The target was a carboxymuconolactone decarboxylase-like domain-containing protein from Alphaproteobacteria.

Target sequence: MGNSDRKAEDEAGGTANVAPLAVEQMDGVSDIVELAQRFSGYVPTSYRIMARKPNILRAFNGLIGAVMREPGEVALETKWLTAHAVSTAAGCRYCQAHTAANGAKVGLSADKIEALLNYEESDFYTPSERAVVALALAAGQVPNSSTREHFDALRVHFSDDAIVEIVAVISLFGWLNRWNDTLASDLEAAPHAFARAHLAPAGWNAGKHAR

Starting minibinder sequence: NENTFSPEDYKVFREEYLKFKKAREAAGDVGEPSFDDLMEMLEEYKKKDGKRAKKMKKLIFLYFLFV

All structures and binding effects described here were inferred by computation, not observed in experiments.

## Candidate 1: F64->L

The edit F64->L, in binder helix 3, was predicted to weaken binding relative to the starting design. Phenylalanine had rested against target F39 and R69, whereas leucine reached only F39, suggesting that the ring helped span the two. The starting design remained the current lead.

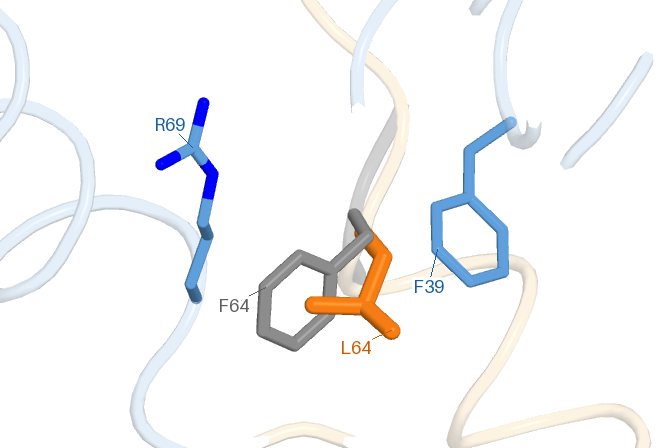
F64->L is shown near target F39 and R69, with the old side chain gray, the new one orange and target residues blue. Here and below, any dashes link polar atoms that lie close in one sampled model; the description keeps to bonds found in a majority of the models.

## Candidate 2: F66->K

F66->K, in the binder's C-terminal loop, was predicted to be highly damaging and was dropped. Phenylalanine had nestled among target L35, A36, F39 and Y47. The variant could not be placed reliably, but a long, positively charged side chain may suit this largely nonpolar patch poorly.

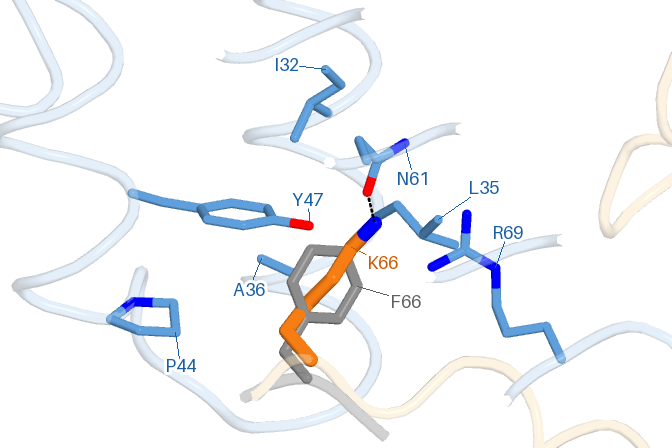
F66->K is shown with nearby target residues, including L35, A36, P44 and Y47.

## Candidate 3: Y17->W

In binder helix 1, Y17->W was predicted to be tolerated, without an advantage. Tryptophan covered target E70 and P71 just as tyrosine had, so the larger ring found no new partner. The salt bridge from binder K21 to target E70 disappeared, and the current lead was kept.

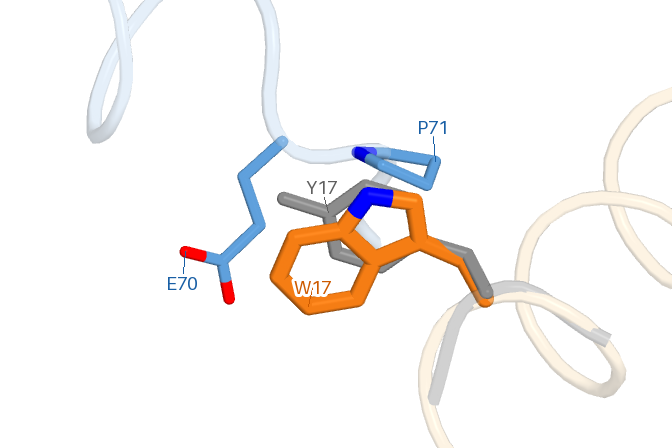
Y17->W is shown beside target E70 and P71.

## Candidate 4: Y17->H and F66->D

Together, Y17->H and F66->D were predicted to be harmless, but they did not displace the current lead. Histidine retained target P71 and let go of E70. Aspartate gave up target L35 and F39 but touched P44 and hydrogen-bonded to S40, which may have compensated for the missing ring.

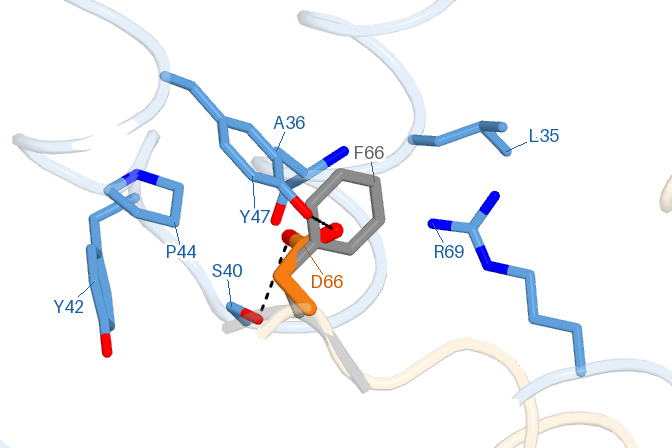
F66->D is shown among target residues including A36, S40, P44 and Y47.

## Candidate 5: Y17->R and Y63->L

The candidate combining Y17->R with Y63->L underperformed in silico and was set aside. In the current lead, both tyrosines touched target P71, and Y63, in binder helix 3, also met target R69 and L76. Removing the rings may have loosened this packing, although no dependable pose emerged and neither edit could be blamed alone.

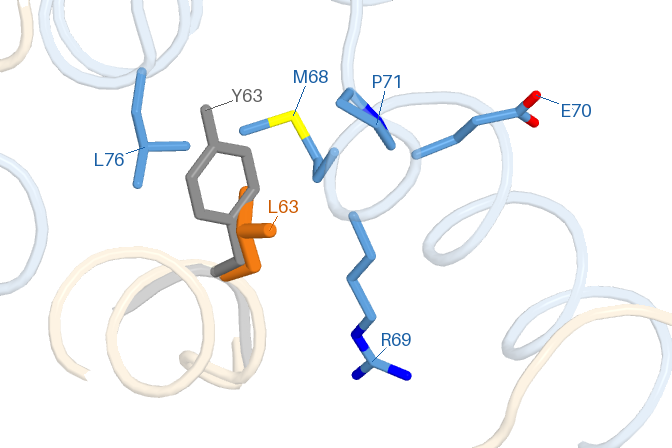
Y63->L is shown with target M68, R69, E70, P71 and L76.

## Candidate 6: F13->D and L62->F

Pairing F13->D in helix 1 with L62->F in helix 3 was predicted to weaken binding greatly, so neither was kept. Binder F13 had leaned on target P71, and binder L62 on target V106. The variant's placement was uncertain, leaving both the new charge and the added bulk as possible causes.

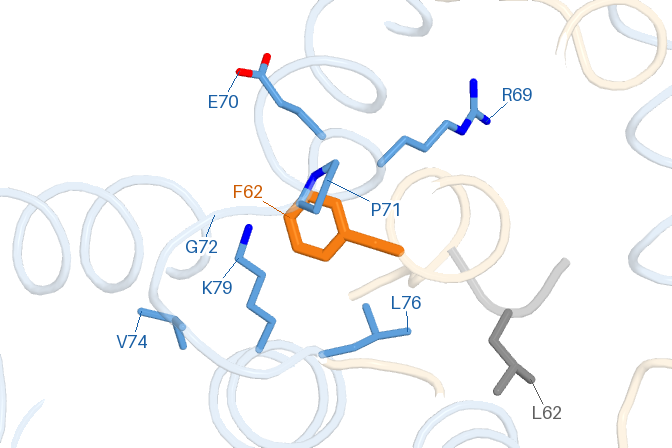
L62->F is overlaid on the earlier design's pose, with target residues including R69, P71, L76 and K79.

## Candidate 7: E32->W and L62->E

E32->W and L62->E left predicted binding about level with the current lead and were not adopted. Binder loop residue E32 had lacked a steady partner, while tryptophan reached target G62 and A66. Glutamate at binder position 62 still touched target V106. Losses elsewhere, including the hydrogen bond from binder Y10 to target E77, may have offset the gains.

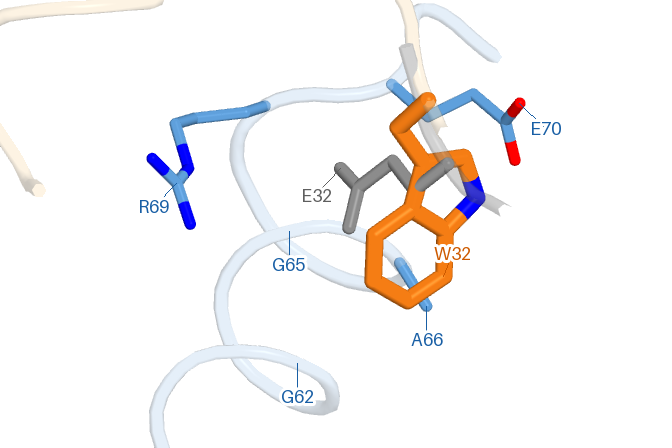
E32->W is shown near target G62, G65, A66, R69 and E70.

## Candidate 8: Y63->D

On its own, Y63->D was predicted to be very harmful and was rejected. Tyrosine had lain across target R69, P71 and L76. No trustworthy pose was available for aspartate, but it probably offered too little packing surface, and its charge may have been unwelcome near target E70.

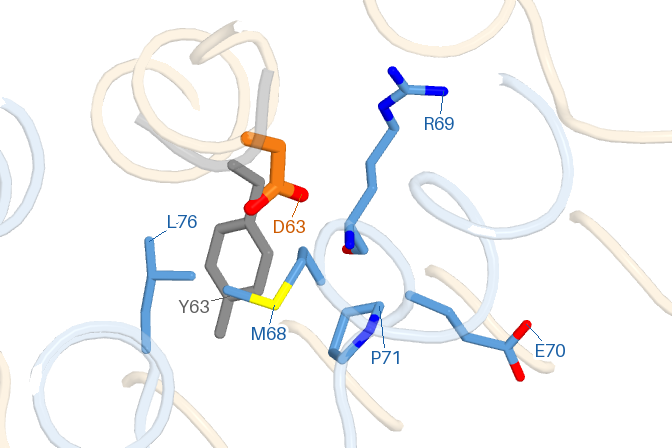
Y63->D is shown alongside target M68, R69, E70, P71 and L76.

## Candidate 9: Y10->H and F35->V

Y10->H in helix 1 and F35->V in helix 2 were predicted to be neutral as a pair, leaving the current lead in place. Histidine only grazed target L76 and E77, losing tyrosine's hydrogen bond to the latter. Valine kept target F39 and traded R38 for L35, perhaps preserving enough nonpolar contact.

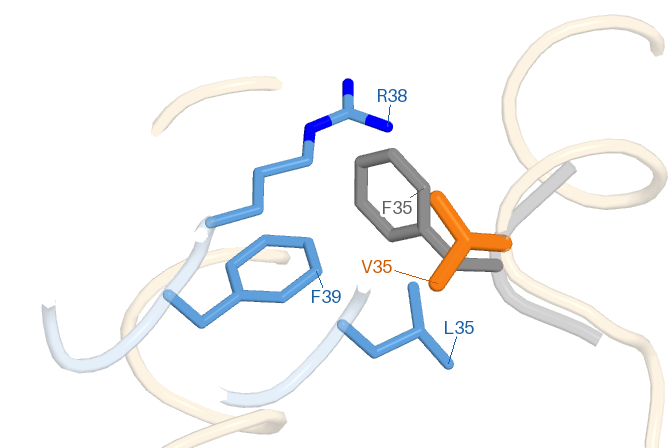
F35->V is shown with target L35, R38 and F39.

## Candidate 10: F35->Y

The edit F35->Y was predicted to strengthen binding, and this candidate became the current lead. Tyrosine sat against target R38 and F39 as phenylalanine had, so the local contacts did not explain the gain. Farther away, the backbone of binder F66 acquired a hydrogen bond to target S40, which may have contributed.

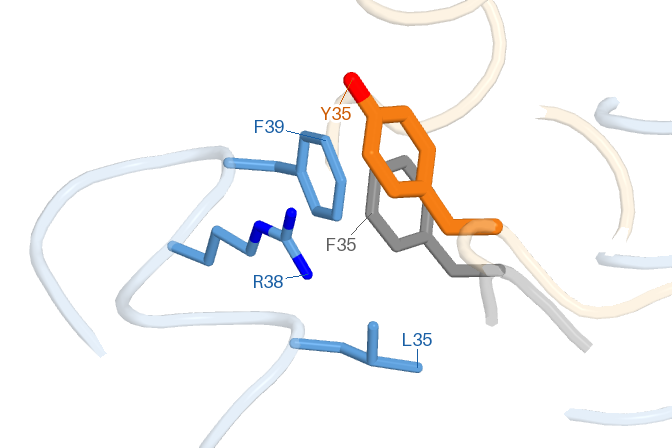
F35->Y is shown next to target L35, R38 and F39.

## Candidate 11: E32->I and V67->F

With E32->I and V67->F added, the design underperformed the current lead in silico by a wide margin, and both were discarded. Binder E32 had only brushed the target, whereas the terminal V67 was tucked against target W80, F173 and L176. Phenylalanine may have overfilled that pocket, but the pose was unreliable and the edits were not separated.

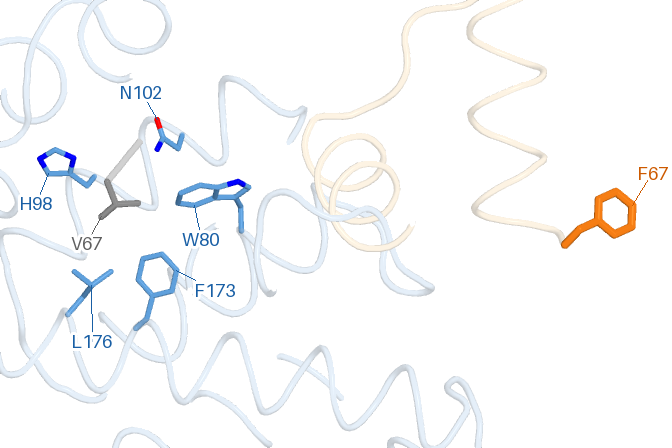
V67->F is overlaid on the earlier design's pose, with target W80, H98, N102, F173 and L176.

## Candidate 12: Y17->I

Y17->I was predicted to be severely damaging and was not carried forward. Tyrosine had covered target E70 and P71, and the variant yielded no convincing pose. Since candidates with tryptophan or histidine here had been tolerated, a flat ring may fit better than a beta-branched side chain.

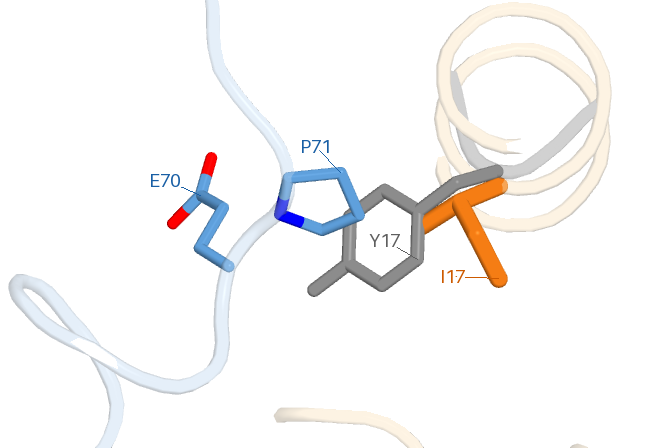
Y17->I is shown near target E70 and P71.

## Candidate 13: F66->I and V67->I

The neighboring edits F66->I and V67->I were predicted to be advantageous, and both joined Y35 in the current lead. Binder I66 kept target L35, A36 and Y47 and added P44, though it lost R69 and the backbone hydrogen bond to S40. Binder I67 retained target W80, F173 and L176 while extending to I64 and M68. Its extra carbon plausibly filled the pocket better, but the gain could be assigned only to the pair.

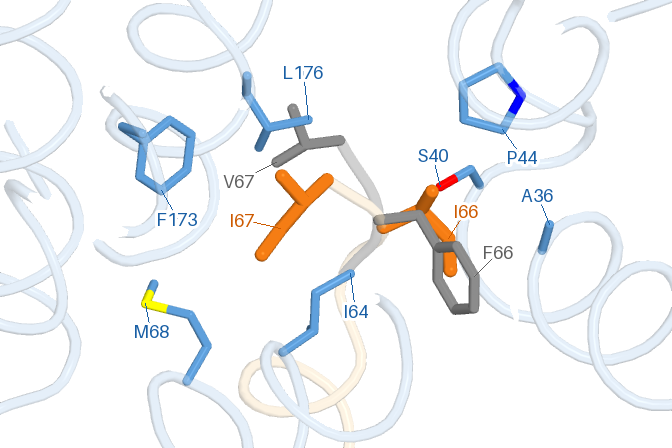
F66->I and V67->I are shown with target A36, S40, P44, I64, M68, F173 and L176.

## Candidate 14: G50->P and I66->A

A candidate carrying G50->P and I66->A outperformed the current lead in silico and replaced it. Binder position 50, in helix 3, had no lasting target contact before or after, so any effect of proline was presumably indirect. Alanine gave up target L35, but its backbone regained the hydrogen bond to S40, and the backbone of binder I67 bonded to target Y47. The smaller side chain may have let the loop settle more closely, though neither edit was tested alone.

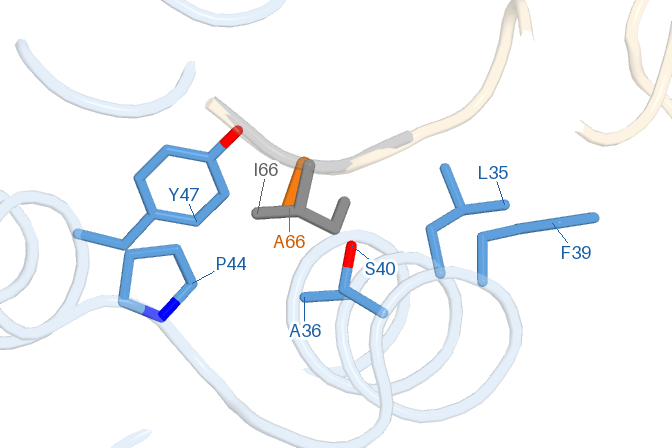
I66->A is shown among target L35, A36, F39, S40, P44 and Y47.

## Candidate 15: Y10->Q

Y10->Q was predicted to be harmless but no more helpful than tyrosine, which stayed. Tyrosine had touched target A75 and L76 and hydrogen-bonded to the E77 backbone. Glutamine kept A75 and bonded to E77 and the L76 backbone, apparently an even exchange.

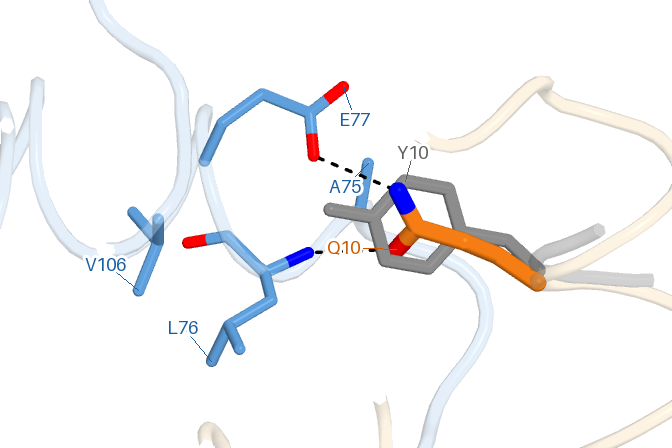
Y10->Q is shown with target A75, L76, E77 and V106.

## Candidate 16: N3->D and A66->P

The combination of N3->D and A66->P was predicted to be harmful and was not retained. In the binder's N-terminal loop, aspartate lost asparagine's hydrogen bond to the target K105 backbone. Proline added contact with target F39 but lost the backbone bond to S40. Each edit removed a hydrogen-bond donor, so either could have been responsible.

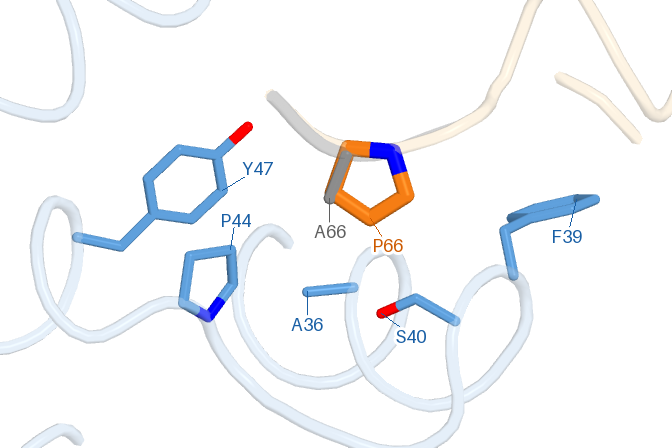
A66->P is shown beside target A36, F39, S40, P44 and Y47.

## The final design

Candidate 14 was the best overall and far outperformed the starting design in silico. Its net edits were F35->Y, G50->P, F66->A and V67->I, and its interface was modelled with confidence.

Final sequence: NENTFSPEDYKVFREEYLKFKKAREAAGDVGEPSYDDLMEMLEEYKKKDPKRAKKMKKLIFLYFLAI

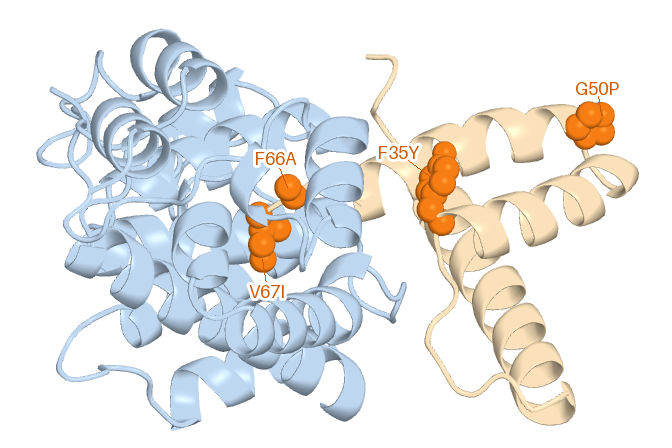
The whole final complex is shown with the target pale blue, the binder pale orange and side chains that differ from the start as orange spheres.

## What this target wants from a binder

The predictions favored a C-terminal loop that combined nonpolar packing with backbone hydrogen bonds to target S40, Y47 and N102. The best design placed isoleucine at binder position 67, in the pocket lined by target F60, I64, W80, L172, F173 and L176. Alanine preceded it, although position 66 accepted several kinds of side chain.

Elsewhere, the models favored aromatic rings: binder Y17 and Y63, alongside F13, around target P71, and binder Y35 and F64 against target F39. Binder positions 10, 32 and 62 appeared more permissive.

The predictions argued against lysine at binder position 66, aspartate at 63, isoleucine at 17 and leucine at 64. With less certainty, because these came from paired edits, they also discouraged a bulky ring at 67, a negative charge at 13 and the loss of hydrogen-bond donors at 3 and 66.